Designing a minibinder for a glucose PTS IIA component

The target is the PTS system glucose subfamily IIA component from the Terrabacteria group.

Target sequence: MGLLDFLKKQSADEKNVVPQSVHVQEEKLTVFAPATGRGVALADVPDPVFSGGVLGEGYGIWPDEGIIYAPVSGVISATTPTMHALGLTSKDGLEILIHVGVDTVEMRGDGFTSFVKQNEEVKAGQPLMSFDLKKIHAAKHPEVIIIAVTNTSELSGVTPVEPAEKIEAGAPILRVSEQTAGE

Starting binder: LPAFFGDEDLPPVDAPLLQLMERYVLRQVAAGLASPEEQEAYRRYIRRFRRVSRELAAEARAAQ

Folding the sequences together gives this model.
């Protein structure tokens, strides 16, 4: 095997490599953006299951890139064979659902790749999965990334950060209120 | 007996994600915090997820 053949192999293998982590400046009771893209309020997400808040307070991101990063340090609490969504529990006790696209369960896992397993420990900014934006588009599904804090009713309050045209993965998107001292 | 999801006779789905979502939604319903429209949207979502999961399981059995 010559040097040129070795370099060709490295290039081919790089197409299957897990992406690098993004840096997250961790903060207590804070959820960080799992994707880079255009931020929207949860109410403006085109999915009535999420937009009405029945699954908790949350955030929407129309992604620029097909990678999901851990929004919290914690544990993967739920996976699915269709790989279009994940559940996490943070070290602070936040229960987080990440849902990729609308009705994308219908894609039956096509275009989704998971890097993690149920019960795996993860660090904020760690890559969790990838998805193929072109396949979601071709299947006629909105690509919006939906984030919900599913235990919102058990928390003192969940406040979204103001949506912006560009949210970078790892930036704060939801802040949870601490209880006042003496509670 | 009618159930919240209306499909209890179907084979069970081993889907921890669905169990997580069901826990939260059922709590909101019991507290009177989910509108009828929101409840119906969730039921449609869960039925779709269950259908796809059953089809995938059946395909896996047929491939053996």
């Amino acid at each position: 095997m010559g040097l040129l053949d070795f370099l060709k192999k490295q290039s081919a293998d790089e197409k299957n490599v897990v992406p690098q982590s993004v840096h997250v400046q961790e903060e207590k009771l804070t959820v960080f953006a799992p994707a880079t893209g255009r931020g929207v309020a949860l109410a403006d997400v085109p999915d009535p299951v999420f937009s009405g808040g029945v699954l908790g307070e949350g955030y929407g991101i129309w992604p620029d890139e097909g990678i999901i990063y851990a929004p919290v340090s914690g544990v993967i609490s739920a996976t699915t064979p269709t790989m279009h969504a994940l559940g996490l529990t943070s070290k602070d006790g936040l229960e987080i659902l990440i849902h990729v696209g609308v009705d994308t369960v219908e894609m039956r896992g096509d275009g989704f790749t998971s890097f993690v397993k149920q019960n795996e420990e993860v660090k904020a900014g760690q890559p969790l999965m990838s998805f193929d934006l072109k396949k979601i588009h071709a299947a006629k599904h909105p690509e919006v990334i939906i984030i919900a804090v599913t235990n919102t009713s058990e928390l003192s309050g969940v406040t979204p950060v103001e949506p912006a045209e560009k949210i970078e993965a790892g930036a704060p998107i939801l802040r949870v209120s601490e209880q006042t001292a003496g509670e | 007996l009618p159930a919240f999801f209306g499909d209890e006779d179907l084979p069970p789905v081993d889907a921890p994600l669905l169990q997580l979502m069901e826990r939260y939604v059922l709590r909101q319903v019991a507290a009177g915090l989910a509108s009828p429209e929101e409840q119906e949207a969730y039921r449609r979502y869960i039925r779709r997820f269950r259908r796809v999961s059953r089809e995938l399981a059946a395909e896996a059995r047929a491939a053996q």

Every structure and binding effect described here is computed, not measured.

Q: The first candidate combines V25L, F49Y and E59Q. The binder's Val25, in helix 1, rests on target Leu55. In helix 2, Phe49 meets target His84 and Val105, and Glu59 pairs with target Arg108. Do these changes raise predicted binding?

A: They don't; it is about flat. Leu25 moves to target Val54, Tyr49 adds a hydrogen bond to target Thr80, and Gln59 gives up the salt bridge. Gains and losses may cancel. The starting design remains the current lead.

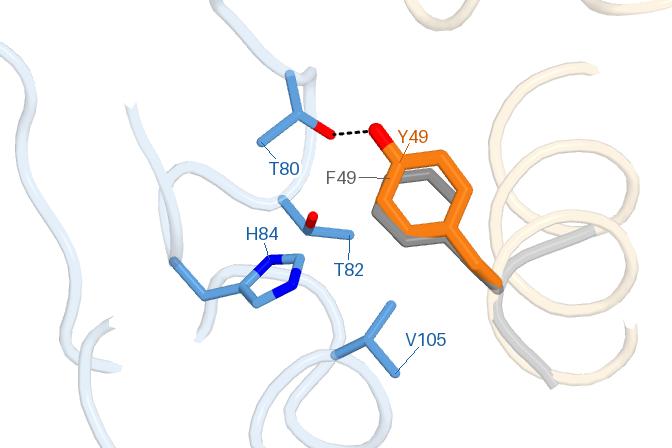
F49Y, with the old side chain gray, the new one orange, and target Thr80, Thr82, His84 and Val105 blue. Throughout, dashed lines are the polar contacts of just the one model drawn; the discussion ignores those that don't recur across predictions.

Q: Gln28, in binder helix 1, grazes target Val54 and Ser153. Is Q28V predicted to be beneficial, detrimental or neutral?

A: Detrimental. Valine keeps only a faint contact with Val54. Glutamine's reach or helical preference may matter, but such light contacts explain little.

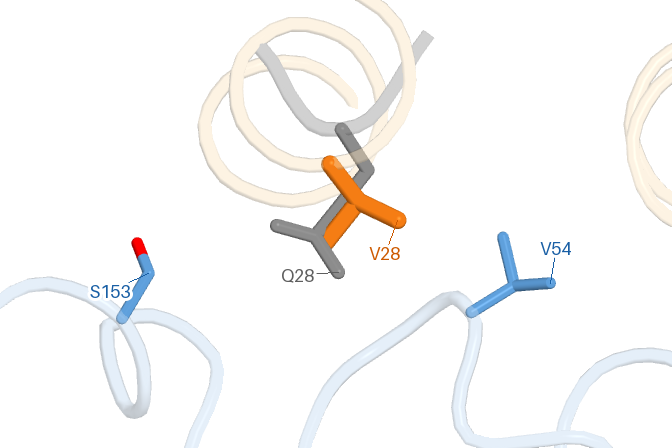
Q28V beside target Val54 and Ser153.

Q: In binder helix 2, Tyr45 touches target Val49 and hydrogen-bonds to His99, Arg48 pairs with target Asp103 and Glu106, and Phe49 covers target His84 and Val105. Is binding lost with Y45H, R48Y and F49T?

A: Yes, predicted binding falls sharply, and the binder cannot be placed reliably. Removing salt bridges while shrinking neighboring aromatics probably undermines this face, though no single change can be blamed.

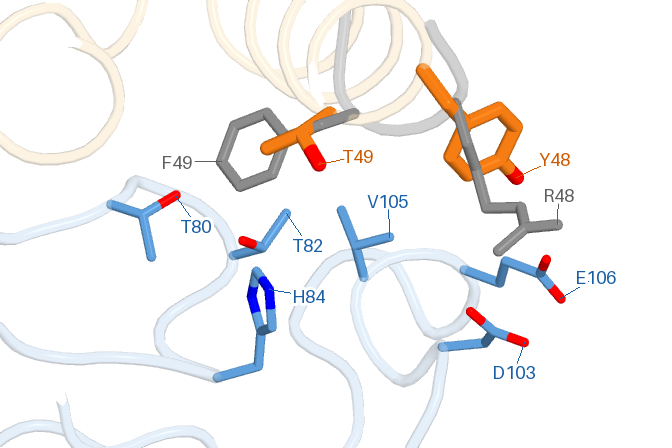
R48Y and F49T with target His84, Asp103, Val105 and Glu106.

Q: In binder helix 1, Leu20 skims target Ser77, Gly87 and Thr150, and Met21 lies against target Leu55 and Leu97. Arg51, in helix 2, pairs with target Glu106. Do L20I, M21Q and R51M raise predicted binding?

A: They don't; they lower it. Ile20 stays peripheral and Gln21 keeps methionine's partners, but Met51 loses the salt bridge, and binder Tyr45 its hydrogen bond to target His99. Those losses, or a polar amide against leucines, could be responsible.

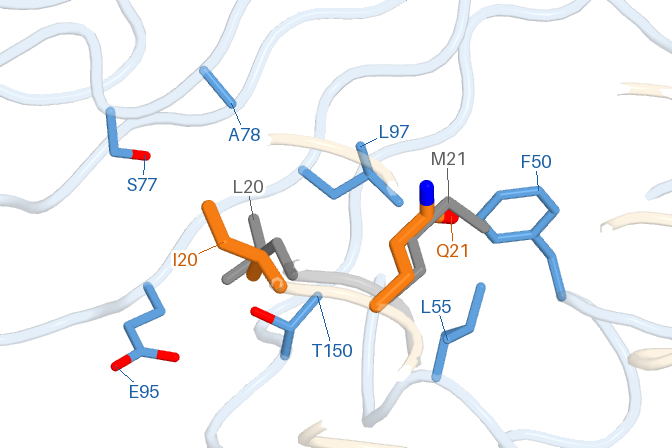
L20I and M21Q near target Leu55, Ser77, Leu97 and Thr150.

Q: Take L20N, E38D and E59K. Binder Leu20 sits near target Thr150, Glu38 in helix 2 brushes target Gly52, and Glu59 pairs with target Arg108. Beneficial, detrimental or neutral?

A: Detrimental, by prediction, with a placement too uncertain for reading contacts. Lys59 might repel Arg108, but the other changes could also contribute.

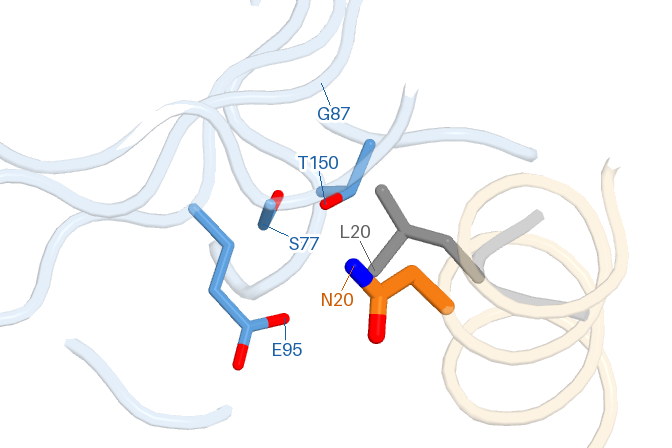
L20N with target Ser77, Gly87, Glu95 and Thr150.

Q: Is binding lost with L20T alone, given how lightly this binder leucine meets target Ser77, Gly87 and Thr150?

A: Yes, modelled binding declines. Thr20 holds no lasting contact. Every candidate replacing Leu20 so far fares worse, suggesting that its shape or helix-forming tendency is useful.

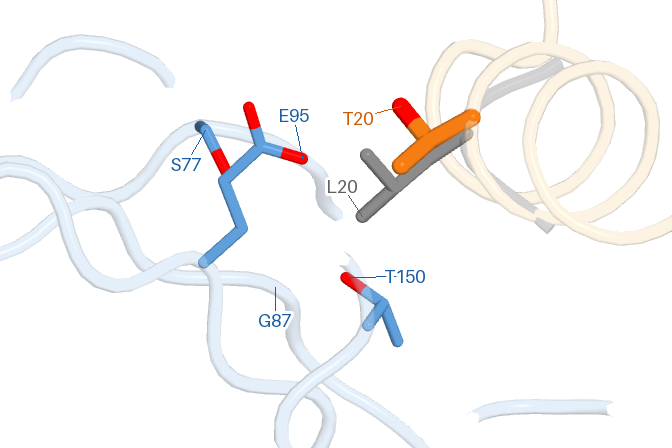
L20T amid target Ser77, Gly87, Glu95 and Thr150.

Q: Ala15, in the binder loop before helix 1, has no regular partner on the target. Does A15D raise predicted binding?

A: It does, greatly. Asp15 settles against target Thr80 and hydrogen-bonds to it. Binder Leu17 gains target Leu86, Met21 gains target Phe50, and Tyr24 trades target Val54 and Leu55 for a hydrogen bond to Glu95. The carboxylate, a good hydrogen-bond acceptor, probably anchors the start of the helix. This candidate becomes the current lead.

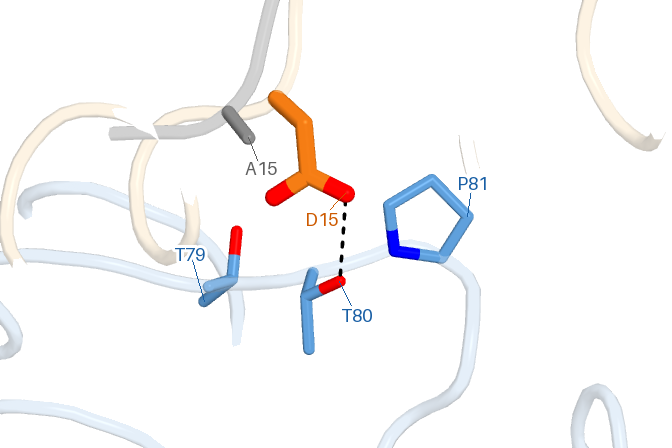
A15D beside target Thr79, Thr80 and Pro81.

Q: Binder Met21 now nestles against target Phe50 and Leu97. Choose a label for M21D: beneficial, detrimental or neutral.

A: Strongly detrimental in the prediction. Asp21 only grazes Leu97, and the binder shifts: its Leu17 leaves target Leu86, and its Val25 and Gln28 leave target Leu55. A short, charged side chain is probably costly to bury in this oily patch.

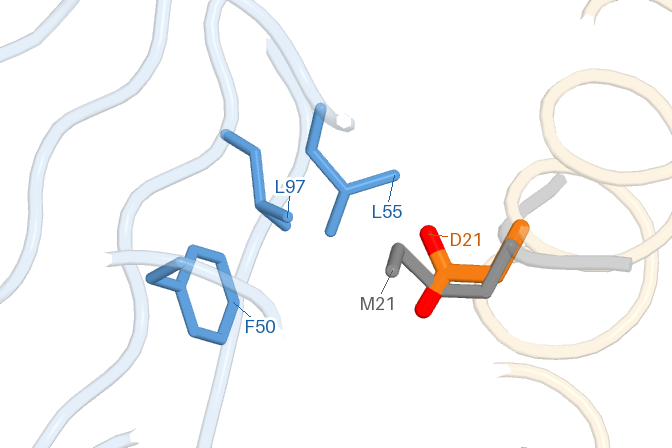
M21D with target Phe50, Leu55 and Leu97.

Q: Glu38, in binder helix 2, lightly touches target Pro48, Gly52 and Val54. Is binding lost with E38G?

A: Yes, it is predicted to decline. Gly38 brushes only Val54. Contacts rearrange elsewhere: binder Arg27 gains a salt bridge to target Glu95, for instance, while Met21 loses target Phe50 and Val25 loses target Leu55. Flexible glycine may loosen the helix.

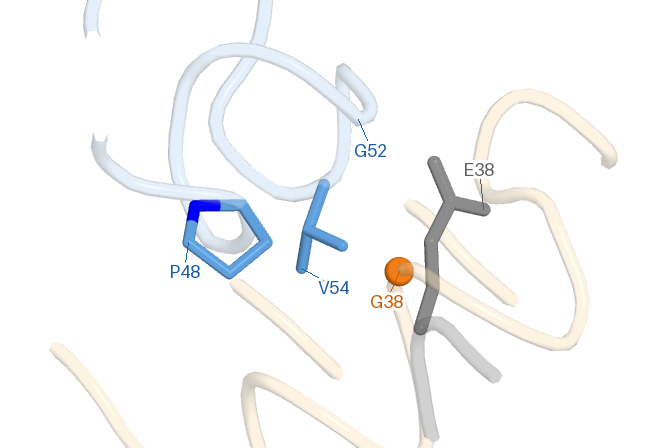
E38G near target Pro48, Gly52 and Val54.

Q: Binder Asp15 hydrogen-bonds to target Thr80, Pro16 in helix 1 rests on target Ala78 and Gln118, and Leu56 in helix 2 lies along target Arg108. Do D15V, P16H and L56E raise predicted binding?

A: They don't; they lower it steeply, leaving no trustworthy bound arrangement. Valine's side chain cannot make aspartate's hydrogen bond, a plausible cause, although the other changes are not tested separately.

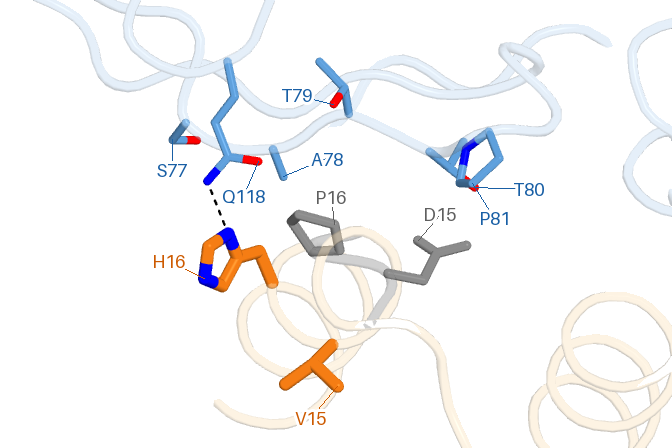
D15V and P16H with target Ala78, Thr80 and Gln118.

Q: Leu17, in binder helix 1, contacts target Ala78, Thr80, Ala85 and Leu86, and shares a backbone hydrogen bond with target Thr79. Is L17Y beneficial, detrimental or neutral?

A: Neutral, as computed. Tyr17 keeps those contacts and reaches target Leu97 and His99, while binder Tyr45 stops packing against His99. The site seems to accommodate a ring without net gain, so leucine stays.

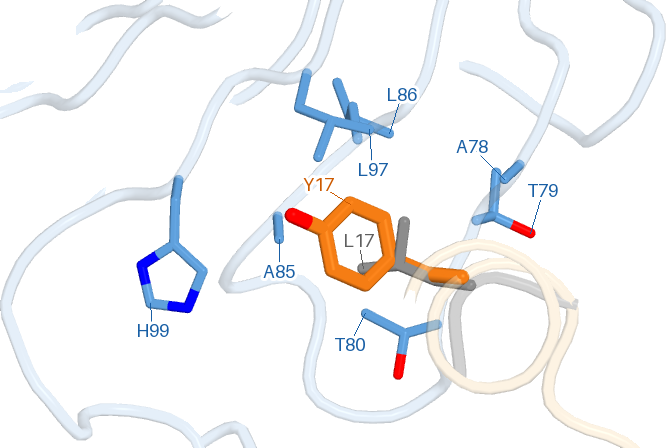
L17Y among target Ala78, Thr80, Leu86, Leu97 and His99.

Q: Binder Ala3, in a loop, has no stable target contact. Tyr24, in helix 1, hydrogen-bonds to target Glu95 and Thr150, and Tyr42, in helix 2, leans on target Val49 and Leu55. Is binding lost with A3G, Y24L and Y42F?

A: No, predicted binding improves. Gly3 remains unengaged, Leu24 fits against target Leu55 and Thr150, and Phe42 adds target Val54, as does binder Ala34. Nonpolar packing may suit this patch better than hydroxyl groups do, though credit cannot be divided. All three changes join A15D in the current lead.

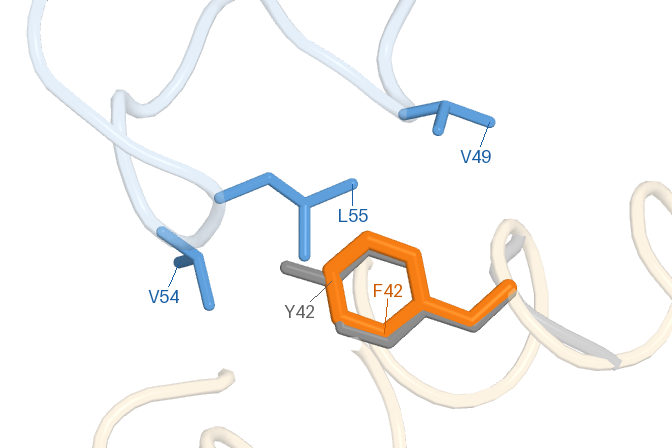
Y42F with target Val49, Val54 and Leu55.

Q: Binder Gln28 now hydrogen-bonds to the backbone of target Val54. In helix 2, Ile46 has no consistent target partner, and Arg48 pairs with target Asp103 and Glu106. Do Q28V, I46V and R48Q raise predicted binding?

A: They don't; it stays roughly level. Val28 meets target Val54 and Leu55, Val46 remains uninvolved, and Gln48 hydrogen-bonds to Glu106. Binder Arg44 takes over the Asp103 salt bridge, perhaps compensating. Valine's fuller packing here might explain why Q28V is tolerated this time. The current lead stands.

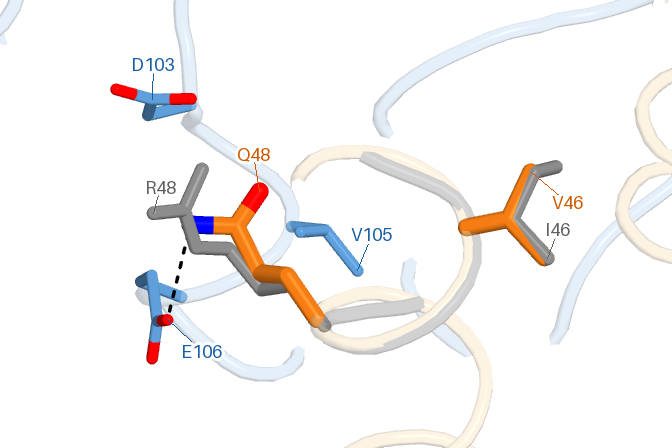
R48Q and I46V with target Asp103, Val105 and Glu106.

Q: Binder Glu38 still skims target Pro48, Gly52 and Val54. Which label fits E38I: beneficial, detrimental or neutral?

A: Neutral, by prediction, so it is not kept. Ile38 grazes Pro48 and Val54, while some packing elsewhere on target Val54 and Leu55 lapses. The charge appears dispensable, which supports flexibility as glycine's problem.

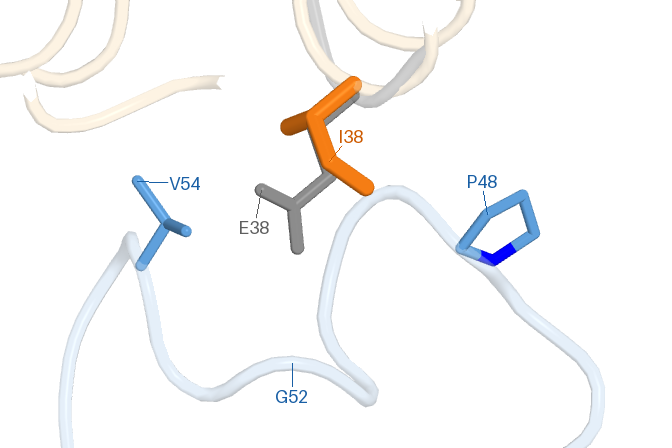
E38I beside target Pro48, Gly52 and Val54.

Q: Phe42, in binder helix 2, covers target Val49, Val54 and Leu55. Is binding lost with F42M?

A: No, modelled binding is preserved. Met42 keeps the same partners, and binder Gln28 picks up target Leu55. Hydrophobic bulk seems to matter more than aromaticity. The current lead keeps phenylalanine.

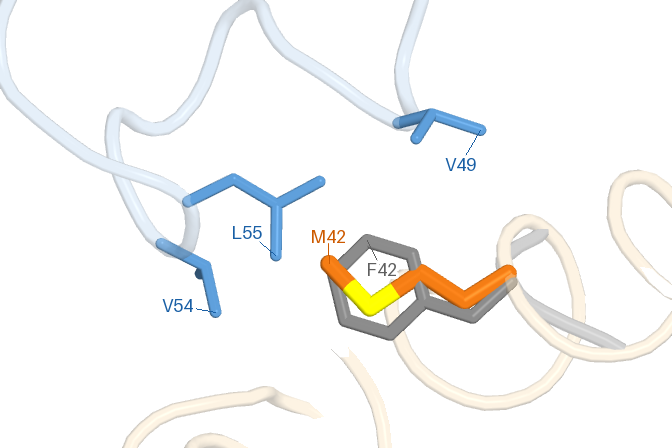
F42M against target Val49, Val54 and Leu55.

The best design overall carries A3G, A15D, Y24L and Y42F, and is predicted to bind far better than the start.

Final binder: LPGFFGDEDLPPVDDPLLQLMERLVLRQVAAGLASPEEQEAFRRYIRRFRRVSRELAAEARAAQ

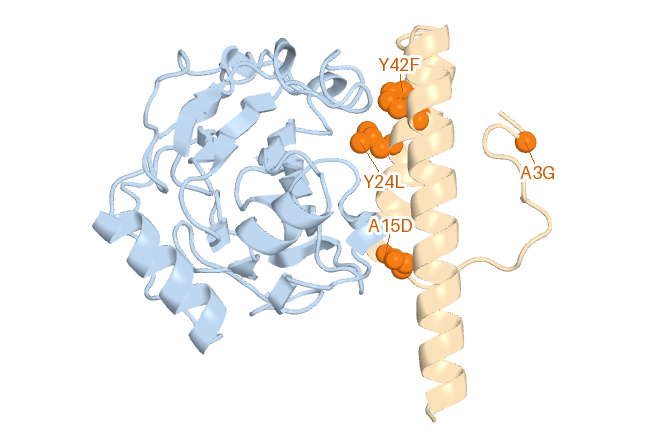
The final complex, with the target pale blue, the binder pale orange, and side chains that differ from the start as orange spheres.

So what does this target want? The predictions favor aspartate at binder position 15, hydrogen-bonded to target Thr80, followed by Pro16 and leucine or tyrosine at 17 against the strands bearing target Ala78 and Ala85. They favor leucine at 20 and nonpolar side chains at 21, 24, 25 and 42, covering target Leu97, Leu55, Val54 and Val49.

Along binder helix 2, they favor aromatics at 45 and 49, facing target His99 and His84. Arginines at 48 and 51 complement target Asp103 and Glu106, and glutamates at 55 and 59 complement target Arg108, although glutamine at 48 or 59 is tolerated alongside other changes.

The predictions argue against aspartate at binder position 21, threonine at 20, glycine at 38, and replacing 45, 48 and 49 together. Even lightly touching residues, such as binder Gln28, deserve care.